Side-chain swaps in a minibinder against a GK1464-like protein

The binder covers a stretch of β-sheet on a GK1464-like domain-containing protein from Bacillaceae. This surface offers a glutamate-rich strand and, beside it, a largely nonpolar patch.

Target sequence: MDFLSREEVISGMNHSLEPMLERYKLDEVGIYEEEGEGETYYMGYTIKKDNKVFMVHLPYEKNQQGELAVKDSNWTIQIEGNEMKNCKTLDQVFNQIDRIGH

Starting binder, 94 residues: MKFVVRIPMKVKDPKLRKELRKAARKIVRELMLGGGNLKIVFEIEPDPEGQKEFLKKLNELAEELEKNPDYVAKKKRKEIKVGKNKLIIEPIKQ

The two are predicted to dock like this:
């Protein structure tokens, strides 16, 4: 379990944005953060593809120094007030997004 | 293009928390459909009466965004504040 500062996590996510746009043929991508219940924190991406918007995230836990580590590698996909889980990789995330867009 | 979105949720009542989260997520979706480079930040503090009024204003904004697809094209900072609860929308450089 590797704890990183919020800034380090954001830096890594920023470097992933352009490759992600190209690999998955996205219209737009941005960084997404949301507080969960207790000490859980959600971080991931806002995604626009085929005129639809999704928010995708992983759960993080915060230590006493405010640093973040991934809590589990289970992506959540949000669309229109619904949540979908059981994606372990970004490839699986975007495969699911493509199915929803049909 | 990049959107920076933060949604902190310090809401004790589970029903109100769910409605605020739903409204906030809808606003993010509508703003992202309109495009542009925006920073969208919600700050929600323990203030139950303020949170209920804030929810009402967020729902009103969500309806306005649905009717006005050019909202982002105006490229100006917008703030909605009720007590300690606020939404800040501002353009960012790309």
């Amino acid at each position: 379990m590797d704890f990183l500062s919020r800034e380090e996590v954001i830096s890594g996510m920023n470097h992933s944005l352009e490759p992600m746009l190209e690999r998955y043929k996205l219209d737009e991508v941005g960084i997404y953060e949301e507080e969960g219940e207790g000490e859980t924190y959600y971080m991931g991406y806002t995604i626009k593809k085929d005129n639809k918007v999704f928010m995708v995230h992983l759960p993080y836990e915060k230590n006493q120094q405010g640093e973040l580590a991934v809590k589990d590698s289970n992506w959540t996909i949000q669309i229109e007030g619904n949540e979908m889980k059981n994606c372990k990789t970004l490839d699986q995330v975007f495969n699911q997004i493509d199915r929803i867009g049909h | 293009m990049k959107f920076v979105v933060r949604i902190p949720m310090k809401v004790k009542d589970p029903k109100l928390r769910k409605e605020l989260r739903k409204a906030a997520r809808k606003i993010v979706r509508e703003l992202m459909l309109g495009g542009g480079n925006l920073k969208i930040v919600f700050e929600i503090e323990p203030d139950p009466e303020g949170q209920k009024e804030f929810l009402k204003k967020l729902n009103e904004l969500a309806e306005e965004l649905e009717k006005n697809p050019d909202y982002v094209a105006k490229k100006k900072r917008k703030e909605i504040k009720v007590g300690k609860n606020k939404l800040i929308i501002e353009p960012i450089k790309q």

The binder's first strand pairs with the target's sheet, with F3, V5 and I7 making backbone hydrogen bonds along target I31, E33 and E35. Its first helix presents arginines to target E34, E37 and E83, and nonpolar side chains to the patch around target V53 and M55. All structures and binding effects described here are computed, not measured. Every swap is in the binder.

1. Under V4K+K74D, the interface with the target is predicted to become stronger. Binder V4 only grazes target I31, and K4 has no lasting target contact, nor does position 74 before or after. Binder R25 also lets go of target M55 and its hydrogen bond to Q78. The contacts do not explain the gain, and neither swap can be credited alone. Both carry forward.

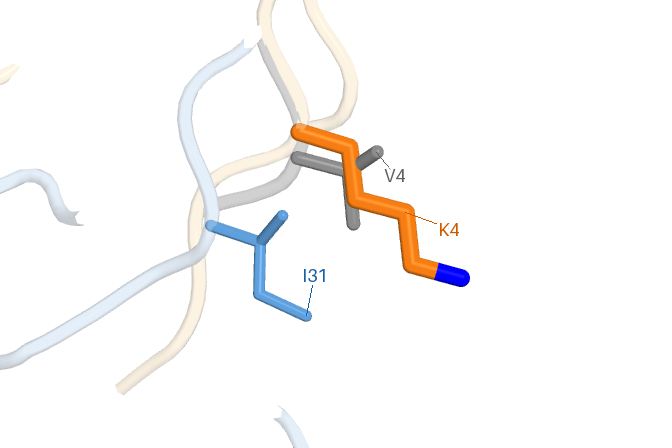
V4K beside target I31, with the old side chain in gray, the new one in orange and the target in blue. In every panel, a dashed line is a polar contact in that particular model; some don't hold up in repeat predictions, and the text doesn't count them.

2. If we introduce K81E, we expect tighter binding. Position 81, in the binder's third strand, has no stable contact with the target as either residue. Elsewhere, binder R6 gives up a salt bridge with target E35 and settles against E33, while binder P8 meets target E35. The charge reversal may therefore act indirectly. It joins the best design so far.

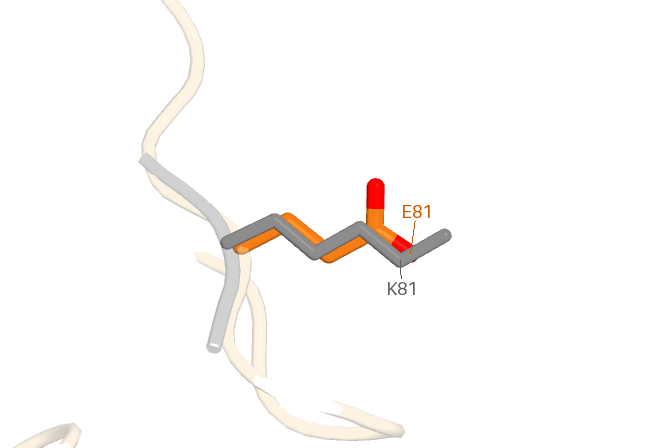
K81E, with no target residue near enough to draw.

3. The binder carrying R17K is predicted to fall far short of the best design so far. In the first helix, R17 brushes target E37, whereas K17 hydrogen-bonds to the backbone of target G36. Binder R21 gains a salt bridge with target E37, and binder P8 leaves target E35. Since the charge is unchanged, arginine's reach or its broad guanidinium group may be what matters. R17 stays.

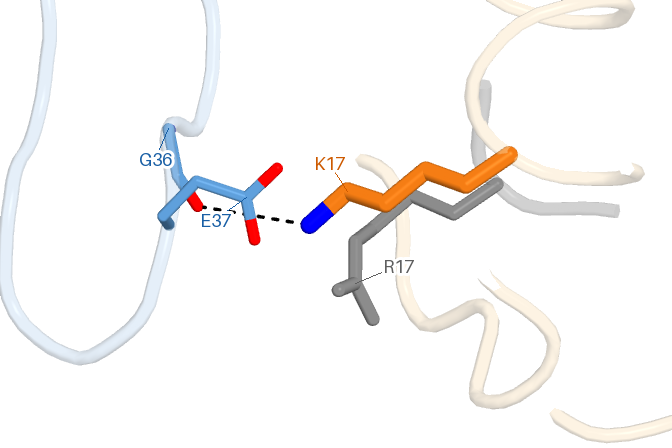
R17K with target G36 and E37.

4. Now, when it comes to V5R+M32F, modelled binding gets much worse. Binder V5 pairs with target I31 and E33 and rests on Y32, while binder M32 lies against target T46, I47 and V53. The altered binder cannot be placed reliably, so we can neither read its new contacts nor divide the blame. Neither swap is kept.

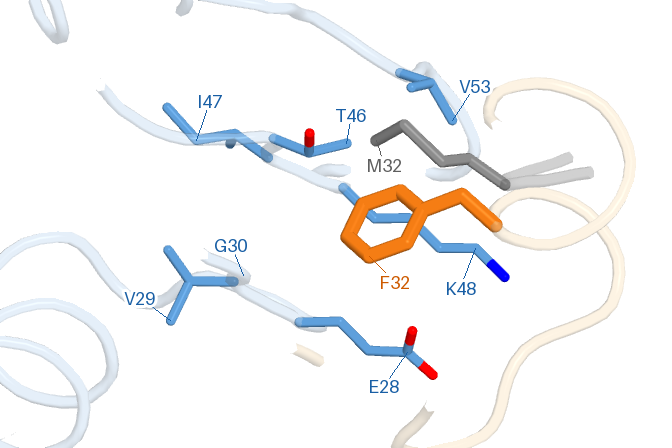
M32F among target E28, V29, T46, I47, K48 and V53.

5. Under I7G+R21A, the computed interface becomes far weaker. Binder I7 lies against target Y32 and E34 and pairs with the backbone of E33 and E35. Binder R21 forms a salt bridge with target E34 and a hydrogen bond to the E35 backbone. Glycine and alanine only skim this strand, so either loss could be responsible. Both swaps are dropped.

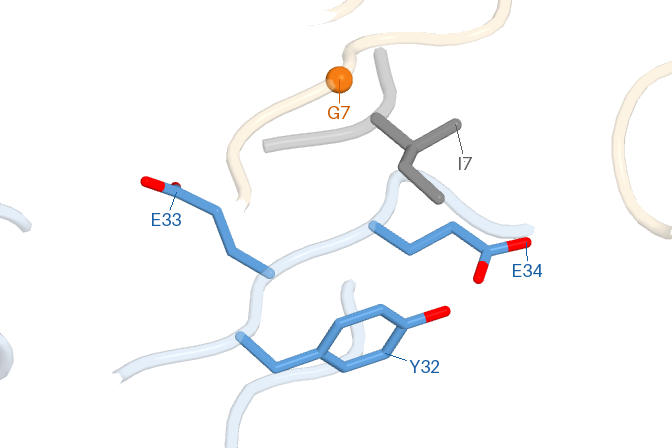
I7G with target Y32, E33 and E34.

6. If we introduce M1Y+R29F, the prediction is looser binding. Binder M1 hardly reaches target V29, while Y1 pairs with its backbone and touches target L21. Binder R29 contacts target V53, M55 and E80, to which F29 adds F54, Q78 and I79. However, binder I7 loses target Y32, and binder E30 comes near the like-charged target E80. These costs may outweigh the added contacts, and the pair is discarded.

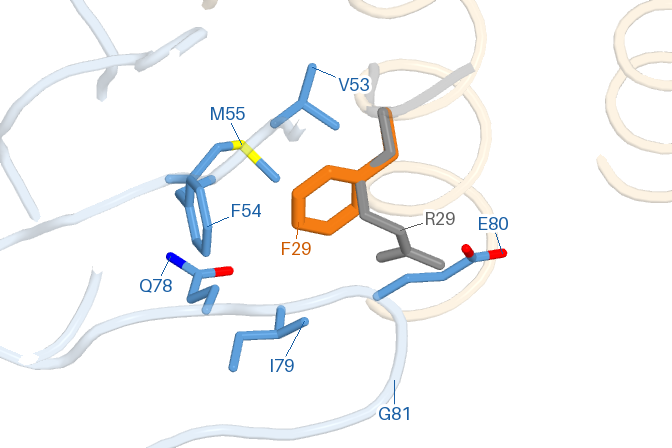
R29F with target V53, F54, M55, Q78, I79 and E80.

7. Carrying M32F alone, the binder is predicted to underperform the best design so far. The ring keeps methionine's contacts with target T46, I47 and V53 and also presses on E28, V29 and K48, but the backbone hydrogen bond to K48 disappears. A flexible side chain may fit this patch better than a rigid ring, so M32 remains.

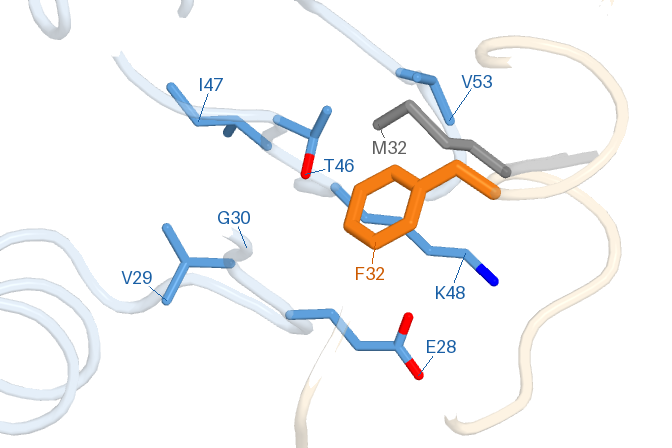
M32F with target E28, V29, T46, I47, K48 and V53.

8. When it comes to F3L, predicted binding gets much worse. Like phenylalanine, leucine at this first-strand position pairs with target I31 and touches T46. Farther off, binder M32 loses its backbone hydrogen bond to target K48, but the local contacts do not explain so large a drop. F3 is retained.

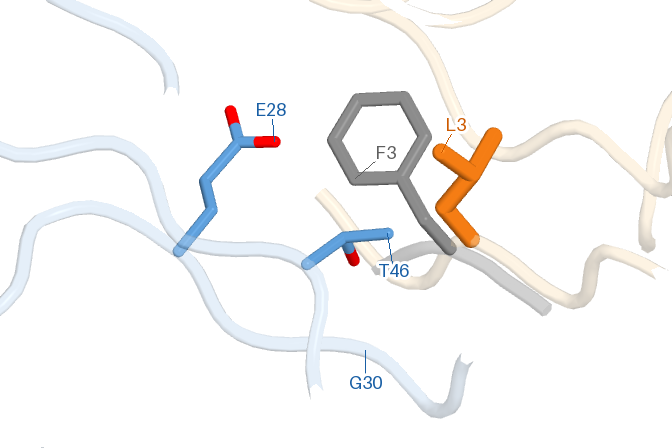
F3L near target E28, G30 and T46.

9. Under V5F+R6N, the interface is expected to become much weaker. Binder N6 hydrogen-bonds to the target's R6, replacing a close approach of like charges. Yet binder F5 lacks valine's backbone bond to target I31, and binder I7 loses target Y32 and its pairing with E33. Disturbed strand pairing is a plausible cause, though we cannot assign it to one swap. Neither carries forward.

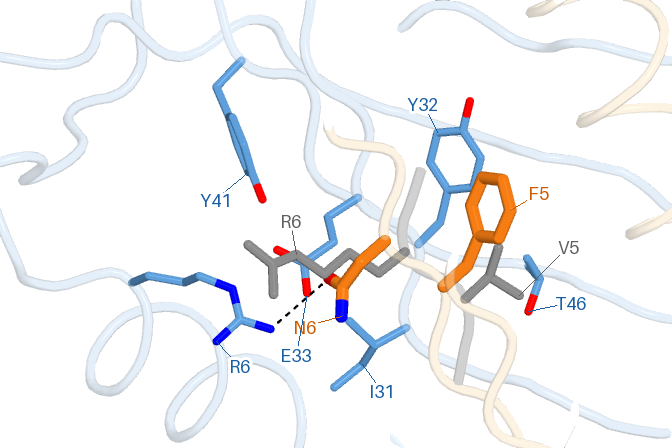
V5F+R6N with target R6, I31, Y32, E33, Y41 and T46.

10. If we introduce R21A alone, we see far looser binding in the model. Arginine lies along target E34, forms a salt bridge with it and hydrogen-bonds to the E35 backbone, whereas alanine scarcely reaches E34. Binder R25 also loses its salt bridge with target E83. This swap is thus harmful even without I7G, although it removes bulk and charge together and cannot tell us which matters. It is set aside.

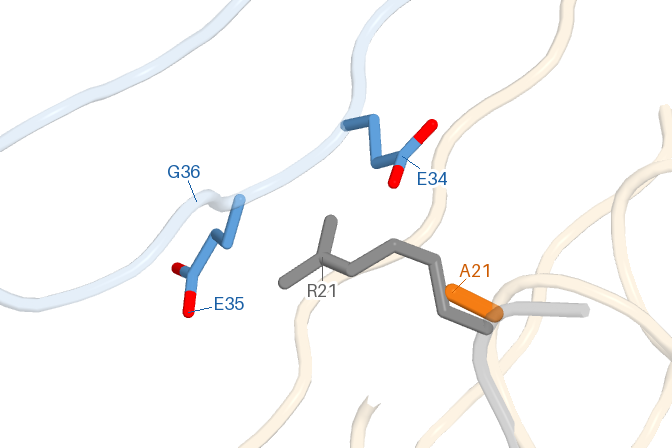
R21A with target E34, E35 and G36.

11. The binder carrying P8I is predicted to outperform the best design so far by a wide margin. P8 rests on target E35, which I8 only grazes, so the gains appear to lie nearby. Binder R6 acquires a salt bridge with target E33 and a hydrogen bond to Y41, and binder K10 bridges to target E35, although binder R21 loses its bond to that residue's backbone. Proline restricts the backbone while isoleucine favors strands, which may let the neighbors line up better. The swap is kept.

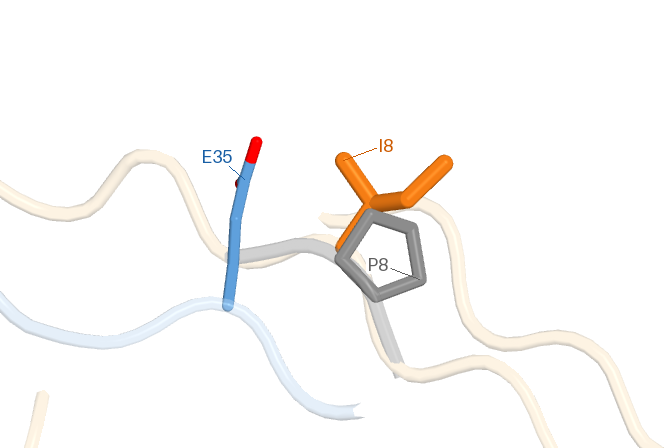
P8I beside target E35.

12. Now, with I7N, computed binding gets much worse. Isoleucine covers target Y32 and E34 and pairs with E33 and E35, but asparagine keeps only a backbone hydrogen bond to E35. The binder shifts, so that its M1 and F3 now pair with target I31 and E33. This suggests that a nonpolar side chain here helps hold the strand in register. I7 stays.

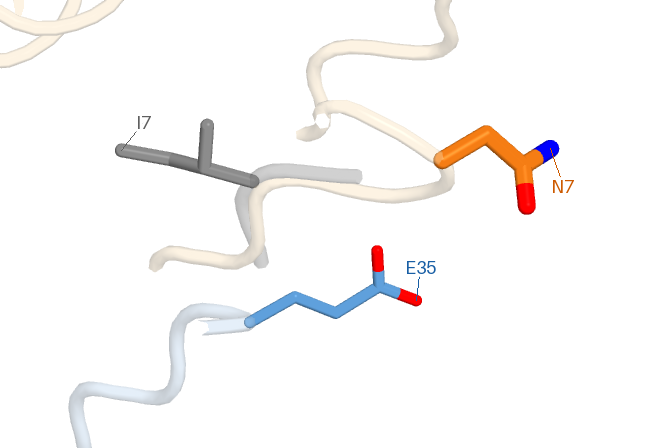
I7N near target E35, with the old binder laid onto the new pose.

13. Under R21L, the predicted interface becomes neither clearly stronger nor weaker. In the best design so far, binder R21 simply leans on target E34, and leucine does likewise. Binder R17 loses its salt bridge with target E37, while binder V5 gains target T46. Set beside the alanine result, this suggests that bulk matters more than charge here, at least once P8I is present. The swap is not adopted.

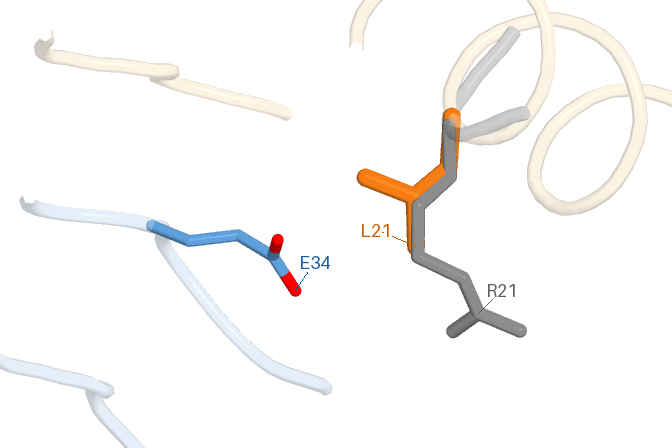
R21L beside target E34.

14. If we introduce K4A, we expect roughly steady binding. Lysine and alanine both make only glancing contact with target I31, so this first-strand side chain seems to contribute little directly. Binder M32 picks up target E28, V29 and K48 without evident benefit. K4 remains.

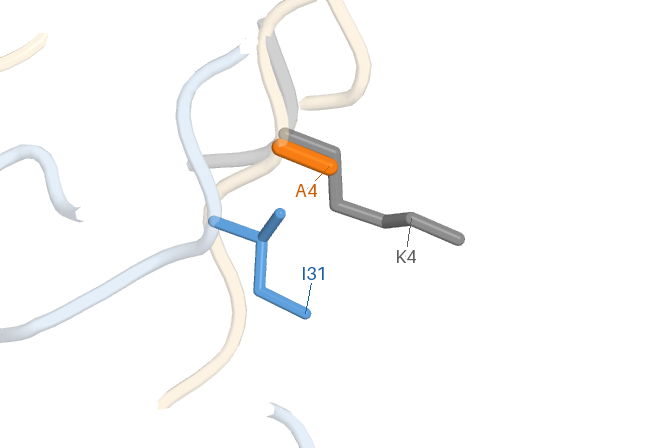
K4A beside target I31.

15. The binder carrying F3I about matches the best design so far in predicted binding. Isoleucine keeps the backbone pairing with target I31 and gives up contact with T46, so the aromatic ring appears dispensable. Isoleucine's preference for strands might explain why it fares better than leucine, although leucine was tried before P8I. We keep F3.

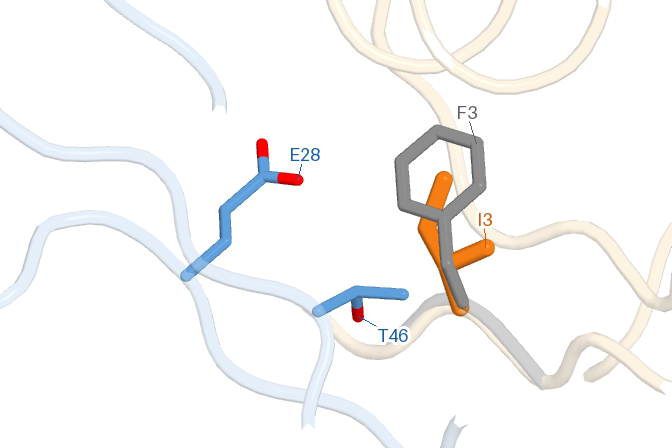
F3I near target E28 and T46.

16. When it comes to R6D+I7Y, modelled binding gets far worse. Binder R6 engages target E33 and Y41, and binder I7 sits against target Y32 and E34. No trustworthy placement emerges for the altered binder. Aspartate might repel target E33, and tyrosine might crowd the paired strands, but the two effects cannot be separated. Both swaps are dropped.

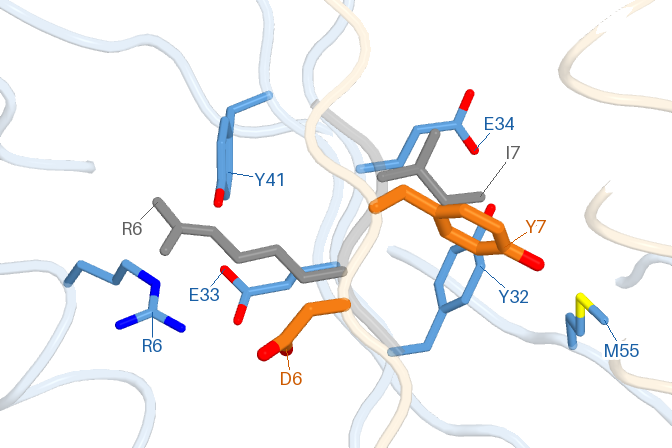
R6D+I7Y with target R6, Y32, E33, E34, Y41 and M55.

The best design overall comes from trial 11. It carries V4K+P8I+K74D+K81E, has a confidently modelled interface and is predicted to bind far better than the start.

Final sequence: MKFKVRIIMKVKDPKLRKELRKAARKIVRELMLGGGNLKIVFEIEPDPEGQKEFLKKLNELAEELEKNPDYVADKKRKEIEVGKNKLIIEPIKQ

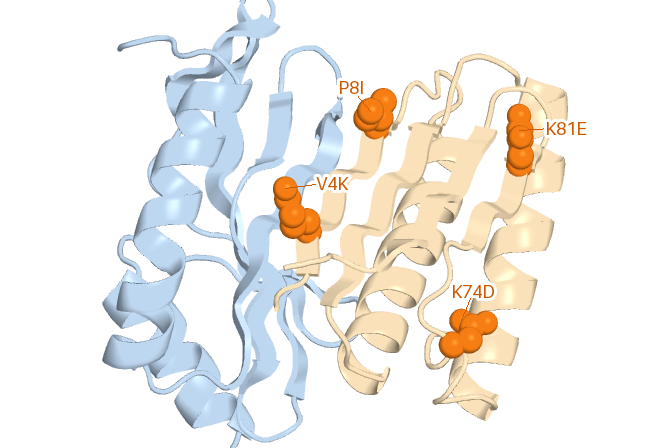
The whole final complex, with the target in pale blue, the binder in pale orange and the side chains that differ from the start as orange spheres.

The predictions favor a binder strand paired in register with target I31, E33 and E35. In the binder, that means valine at 5, isoleucine at 7, isoleucine rather than proline at 8, and phenylalanine or isoleucine at 3. Around this strand, binder R6, K10, R17 and R25 offer positive charges to the target's glutamates. Binder position 21 appears to need enough bulk to reach target E34, from either arginine or leucine, and flexible methionine at 32 suits the patch formed by target T46, I47 and V53.

The predictions argue against leucine at binder position 3, asparagine at 7, lysine at 17, alanine at 21 and phenylalanine at 32. They also disfavor every paired swap tried at positions 5 to 7. On this surface, they favor preserving the strand pairing over adding contacts with larger aromatic side chains.